The target is a DUF904 domain-containing protein from Hymenobacter, possibly just one domain of it. The starting minibinder has 77 residues and lays two helices, joined by a loop, along a helical stretch of the target. All structures and binding effects here are inferred by computation, not observed experimentally.

Target sequence: MTDNERISQLEEMMSETLKRIDNTLEQLRLSDQRQQVMLRALMQQTDTNTAMLRKLAEHDTRLDNLERPGPKNAA

Starting binder sequence: MSLEEEIEELKKQNEEFEEIAEFIEDFIERLPKTKVDPKYVKKFKKILEKAAKEIRKKTKKQIERHEELTELVEELE

The interface is long and mostly hydrophobic. The binder's Phe44 meets target Met14 and Leu18, its Phe17 and Ile55 meet target Thr24 and Leu28, and its Leu3 and Leu69 meet target Leu42. Partway along is a polar patch, where binder Gln62 and Arg65 engage target Ser31, Asp32 and Gln35. Each candidate swaps binder residues in the baseline, the best design so far.

## Candidate 1: position 54

Swapping glutamate 54 to aspartate makes no real difference to predicted complex formation. Either acid only grazes target Leu25 from the second helix, so shortening it probably costs little. The starting design remains the baseline.

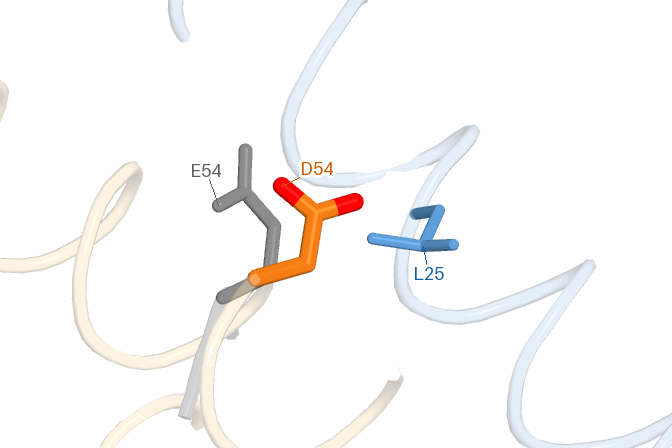
Glutamate 54 to aspartate beside target Leu25, with the old side chain gray, the new one orange and target residues blue. Throughout, dashed lines are the polar contacts of just the one model drawn; some don't hold up in repeat predictions, and the text doesn't count them.

## Candidate 2: positions 17 and 48

This candidate takes phenylalanine 17 to leucine and leucine 48 to lysine. Of the two designs, the baseline is the better predicted binder. Phe17 lies against target Thr24, Gln27 and Leu28, while Leu48 brushes target Thr17 and Ile21. The variant cannot be placed reliably, so blaming the lost ring or the new charge is guesswork.

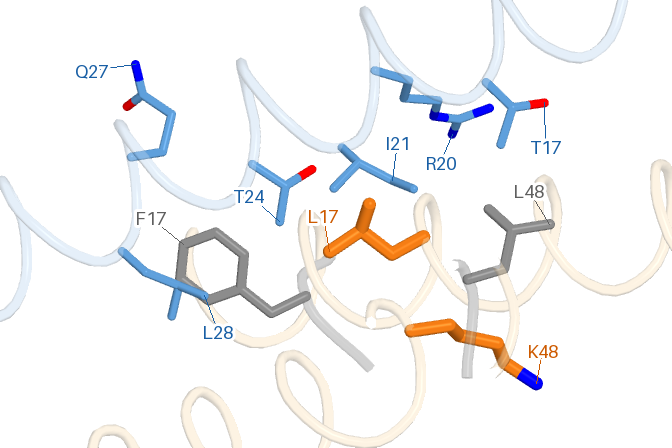
Phenylalanine 17 to leucine and leucine 48 to lysine, overlaid on the earlier pose near target Ile21, Thr24 and Leu28.

## Candidate 3: positions 6, 64 and 69

With glutamate 6 to glutamine, glutamate 64 to lysine and leucine 69 to methionine, the variant is predicted to be the stronger binder. Position 6 keeps its contact with target Met38, and position 64 makes no lasting contact either way. Flexible Met69 retains leucine's packing against target Met38, Leu39 and Leu42 and adds Gln35. That reach may help, as may shedding negative charge, but no swap is isolated. All three enter the baseline.

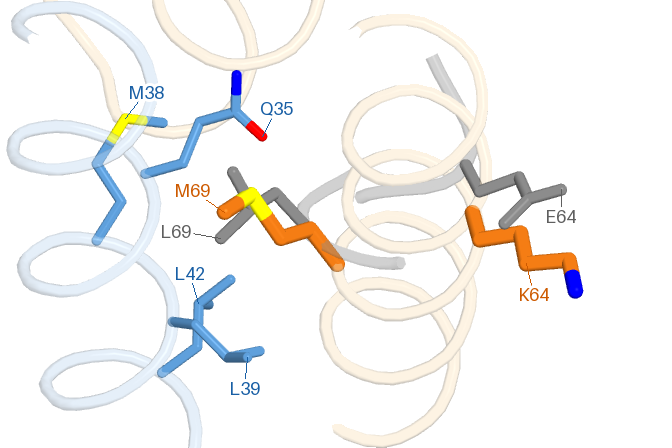
Leucine 69 to methionine and glutamate 64 to lysine, with target Gln35, Met38, Leu39 and Leu42.

## Candidate 4: position 59

Swapping threonine 59 to alanine is predicted to leave a much poorer binder. Thr59 only skims target Leu28, yet the variant has no dependable binding pose. So slight a contact does not explain so large a loss.

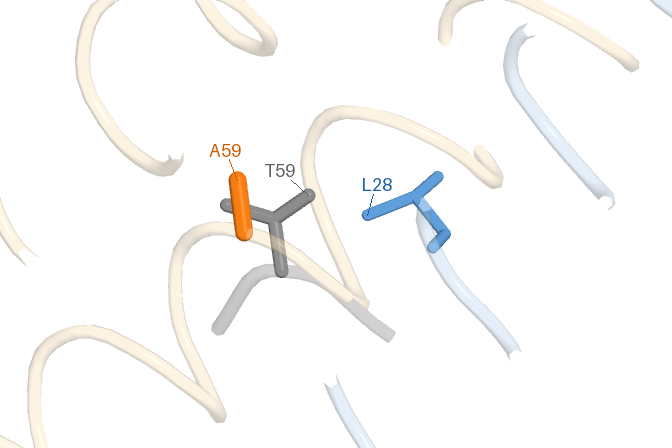
Threonine 59 to alanine beside target Leu28.

## Candidate 5: positions 65 and 76

For arginine 65 to asparagine and leucine 76 to asparagine, the computed consequence is a loss in binding. Asn65 hydrogen-bonds to target Gln35 but cannot reproduce arginine's salt bridge with Asp32. Asn76 trades packing on target Gln45 for hydrogen bonds to Thr46 and Asn49. These bonds apparently fail to compensate, even with binder Lys61 now pairing with target Asp32.

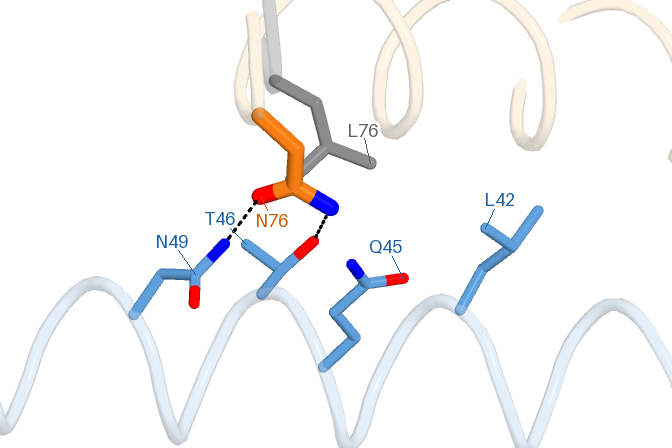
Leucine 76 to asparagine near target Gln45, Thr46 and Asn49.

## Candidate 6: position 62

Between the baseline and the glutamine 62 to serine variant, the better predicted binder is the variant. Gln62 hydrogen-bonds to target Ser31 and Gln35 and rests against Gln35; serine keeps only the Gln35 hydrogen bond. Lost contacts do not explain a gain, but a small polar group may fit this patch with less crowding. Ser62 joins the baseline.

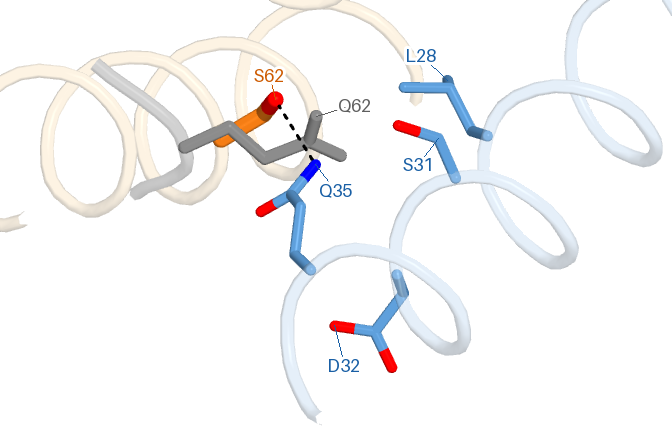
Glutamine 62 to serine near target Ser31, Asp32 and Gln35.

## Candidate 7: positions 7, 54 and 62

Combining isoleucine 7 to tyrosine, glutamate 54 to threonine and serine 62 to leucine gives a far weaker predicted binder. Positions 7 and 54 loosen their contact with target Met38 and Leu25, respectively. Leu62 presses against target Ser31, Asp32 and Gln35, with its backbone now supplying the hydrogen bond to Gln35. Covering polar groups with hydrocarbon could be costly, though the other swaps may share the blame.

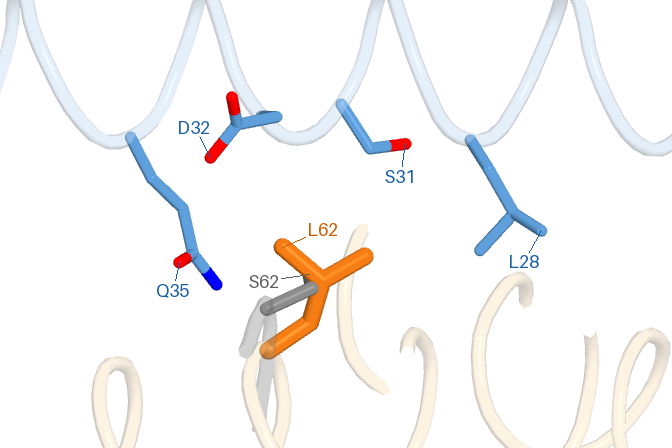
Serine 62 to leucine near target Ser31, Asp32 and Gln35.

## Candidate 8: positions 44, 65 and 72

Together, phenylalanine 44 to leucine, arginine 65 to tyrosine and leucine 72 to arginine are expected to make a much poorer binder. Leu44 keeps target Met14 but loses Leu18. Tyr65 lies against target Gln35 and Leu39 and replaces the Asp32 salt bridge with a hydrogen bond. Arg72 keeps target Leu42 and adds Met43, bringing charge to a greasy surface. Any of these could hurt.

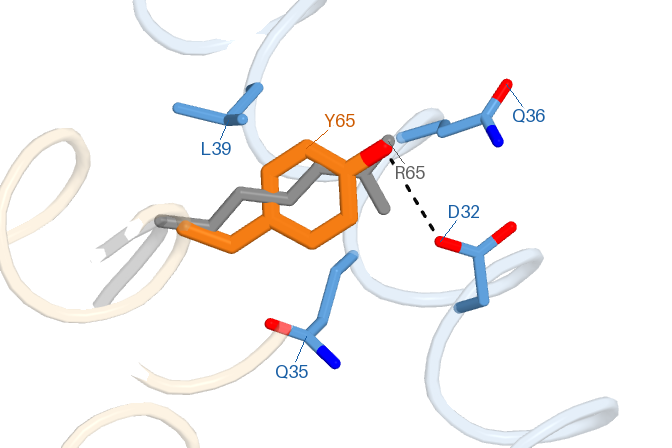
Arginine 65 to tyrosine near target Asp32, Gln35 and Leu39.

## Candidate 9: position 7

Swapping isoleucine 7 to leucine has essentially no effect on modelled binding. Both isomers sit against target Met38, which seems indifferent to where the chain branches. Ile7 stays.

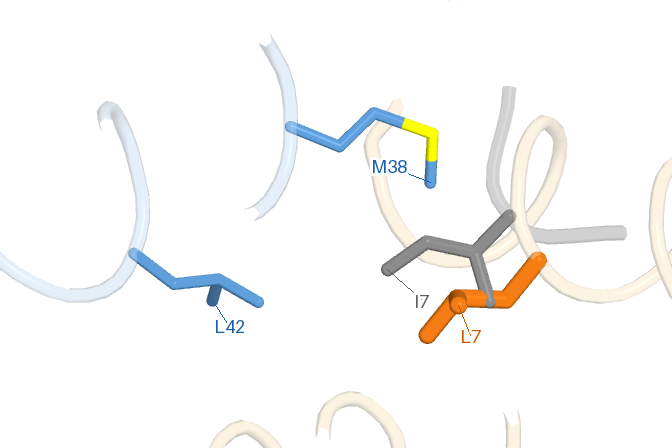
Isoleucine 7 to leucine near target Met38 and Leu42.

## Candidate 10: position 13

Of the baseline and the glutamine 13 to tryptophan variant, neither is clearly the better predicted binder. A hydrogen bond to target Ser31 gives way to ring packing against Gln27, apparently an even trade. Gln13 stays.

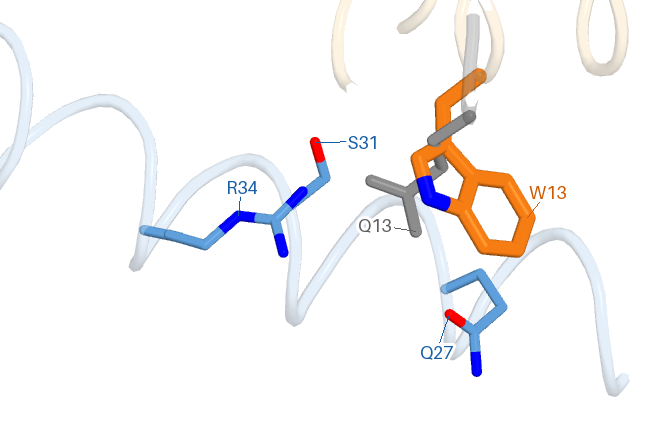
Glutamine 13 to tryptophan near target Gln27, Ser31 and Arg34.

## Candidate 11: positions 48 and 65

The variant with leucine 48 to isoleucine and arginine 65 to valine is predicted to bind more weakly. Ile48 turns a glancing contact with target Ile21 into proper packing. Val65 still meets target Gln35 but offers Asp32 no positive charge, which is the likelier cause.

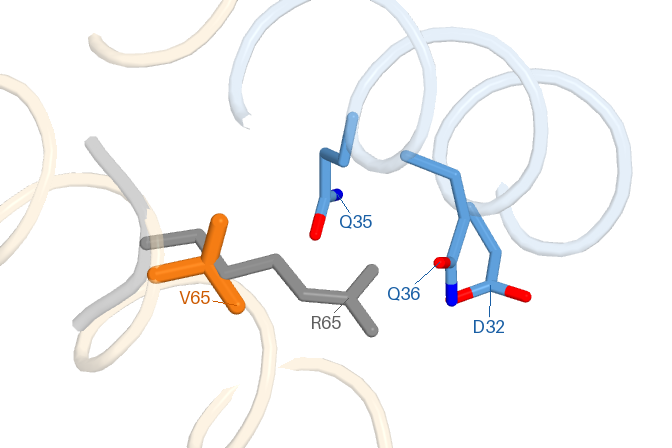
Arginine 65 to valine near target Asp32, Gln35 and Gln36.

## Candidate 12: positions 36, 48 and 59

Taking valine 36 to methionine, leucine 48 to tyrosine and threonine 59 to valine leaves predicted binding about unchanged. In the loop, Met36 keeps target Leu10 and adds Met14. Tyr48 spreads across target Met14, Thr17, Leu18 and Ile21 and hydrogen-bonds to the Met14 backbone. Val59, shaped like threonine, settles against target Leu28. The extra contact brings no evident benefit, and the baseline stands.

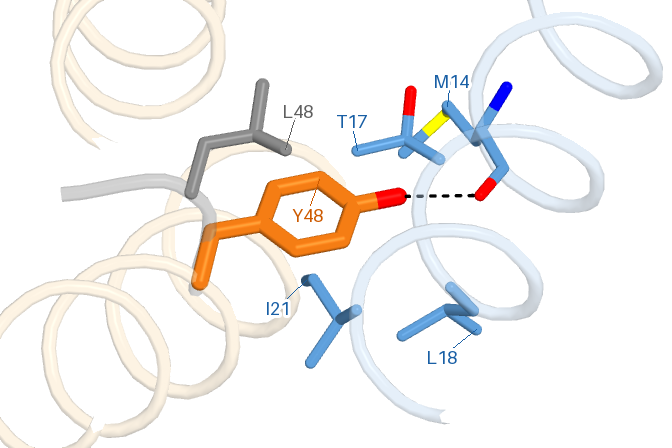
Leucine 48 to tyrosine near target Met14, Thr17, Leu18 and Ile21.

## Candidate 13: positions 13 and 76

Glutamine 13 to glutamate with leucine 76 to phenylalanine makes little difference to computed complex formation. Glu13 keeps the hydrogen bond to target Ser31 and adds a salt bridge to Arg34, while position 76 shifts from target Gln45 to Asn49. The new charge pair may barely repay the water it displaces. Neither swap is kept.

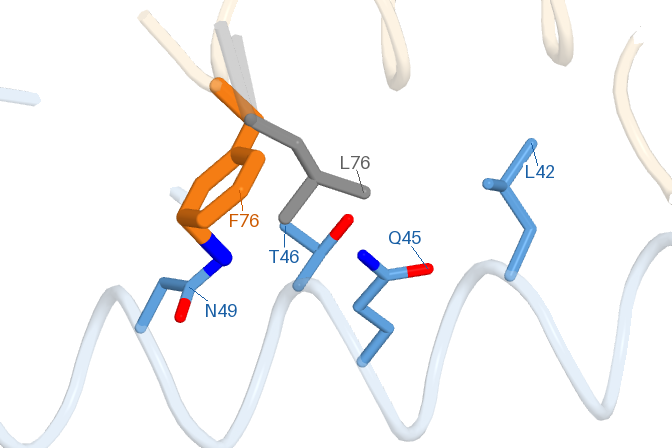
Leucine 76 to phenylalanine near target Gln45, Thr46 and Asn49.

## Candidate 14: positions 3, 17 and 72

Here the swaps are leucine 3 to valine, phenylalanine 17 to tyrosine and leucine 72 to valine, and the better predicted binder is the baseline. Both valines still reach target Leu42, but Val3 loses Met38, as does binder Ile7. Tyr17 keeps target Leu28 and gives up Thr24 and Gln27. Thinner packing at both sites is a plausible cause.

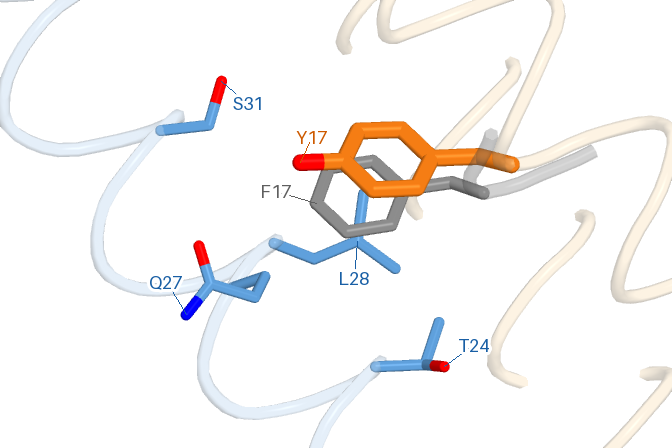
Phenylalanine 17 to tyrosine near target Thr24, Gln27 and Leu28.

## Candidate 15: positions 3 and 65

With leucine 3 to phenylalanine and arginine 65 to proline, the variant is expected to be by far the weaker binder. Phe3 preserves the contacts with target Met38 and Leu42. Pro65 abandons target Asp32 and Gln35 and, lacking a backbone NH, may also distort the second helix, making it the stronger suspect.

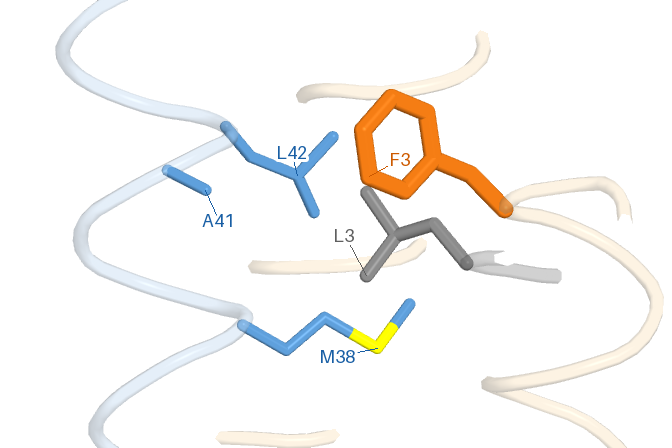
Leucine 3 to phenylalanine near target Met38, Ala41 and Leu42.

## Candidate 16: positions 17, 55 and 76

Swapping phenylalanine 17 to methionine, isoleucine 55 to leucine and leucine 76 to histidine is predicted to leave a much poorer binder. Met17 and Leu55 both retain target Thr24 and Leu28, but Met17 loses Gln27. His76 leaves target Gln45 and hardly reaches Asn49. These modest changes only partly account for the drop; the flat ring at 17 may be hard to replace.

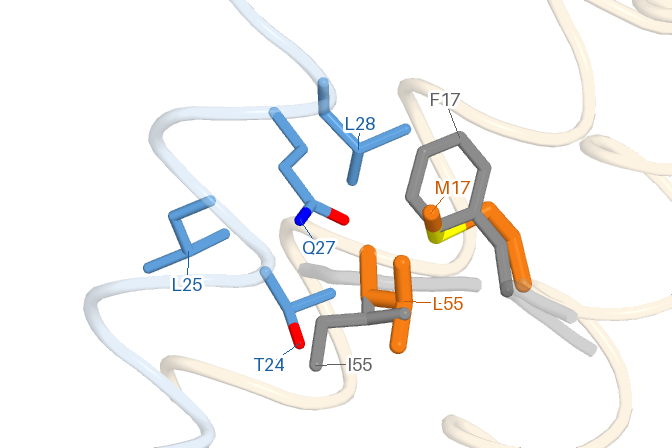
Phenylalanine 17 to methionine and isoleucine 55 to leucine near target Thr24, Gln27 and Leu28.

## Candidate 17: positions 51, 65 and 68

For alanine 51 to tryptophan, arginine 65 to isoleucine and glutamate 68 to serine, the computed consequence is a large loss in binding. Ala51 sits against target Ile21, Arg65 pairs with target Asp32, and Glu68 just brushes target Leu39. No trustworthy pose emerges for the variant, but tryptophan may not fit where alanine does, and isoleucine cannot form the salt bridge.

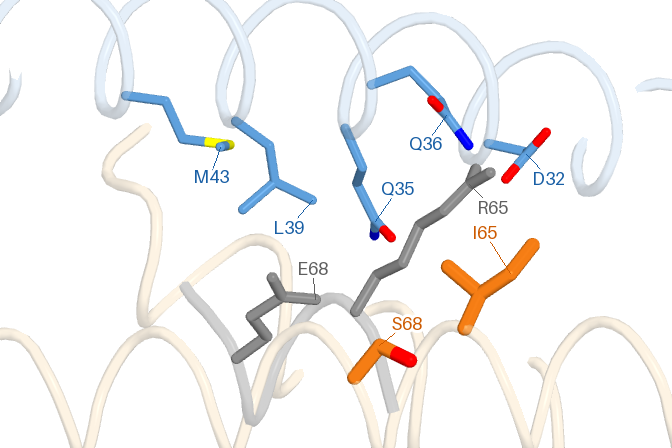
Arginine 65 to isoleucine and glutamate 68 to serine near target Asp32, Gln35 and Leu39.

## Candidate 18: positions 20 and 48

Of the baseline and a variant with isoleucine 20 to phenylalanine and leucine 48 to alanine, the better predicted binder is the variant. Ile20 meets only target Thr24, whereas the ring also covers Thr17, Arg20 and Ile21. Ala48 just skims target Ile21 and may leave room for that ring, though the swaps are not tested apart. Binder Leu31 also gains target Met14, and binder Lys35 forms a salt bridge with target Asp3. Both swaps are kept.

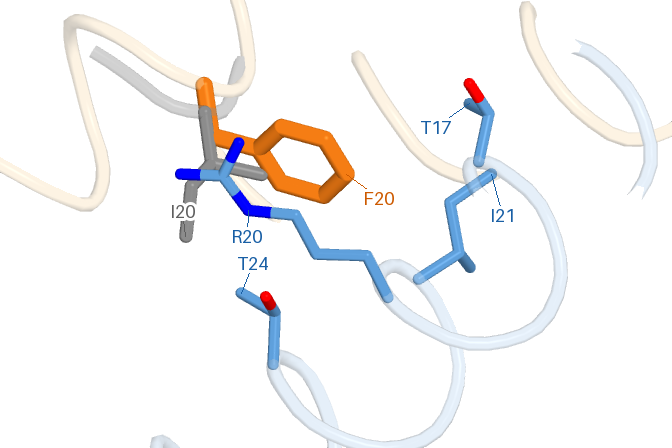
Isoleucine 20 to phenylalanine near target Thr17, Arg20, Ile21 and Thr24, with the old binder overlaid on the new pose.

## The resulting design and its target

The best design overall is candidate 18, carrying Gln6, Phe20, Ala48, Ser62, Lys64 and Met69. It is predicted to bind far better than the start, with a confidently modelled interface.

Final binder sequence: MSLEEQIEELKKQNEEFEEFAEFIEDFIERLPKTKVDPKYVKKFKKIAEKAAKEIRKKTKKSIKRHEEMTELVEELE

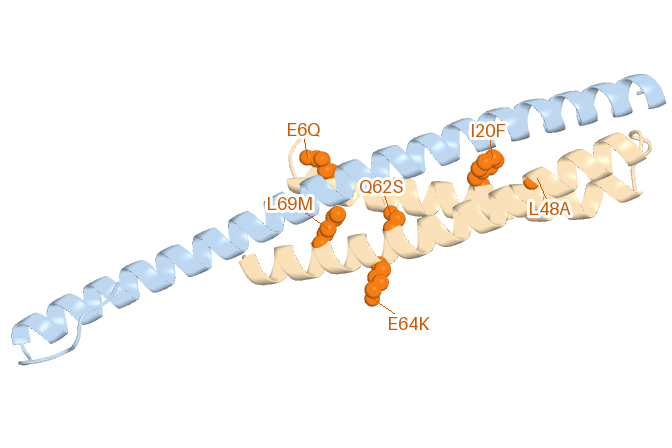
The whole final complex, with the target pale blue, the binder pale orange and side chains that differ from the start as orange spheres.

The predictions favor hydrophobic cover along the target helix: binder Phe44 over target Met14 and Leu18, Phe17 and Phe20 across the stretch from target Thr17 to Leu28, and Ile55 against target Thr24 and Leu28. Farther along, they favor binder Leu3, Ile7, Met69 and Leu72 around target Met38 and Leu42.

At the polar patch, they favor a small hydrogen-bonding side chain at binder position 62 for target Gln35, and arginine at 65 for target Asp32. Every candidate replacing Arg65 or Phe17 fares worse, although always with other swaps present. Binder position 59 seems to want a branched side chain such as threonine or valine, while 13 tolerates varied chemistry.

The predictions argue against alanine at binder position 59 and, less directly, against bulk at 51, leucine at 62 and proline at 65. They favor well-matched shape and polarity over simply adding contacts.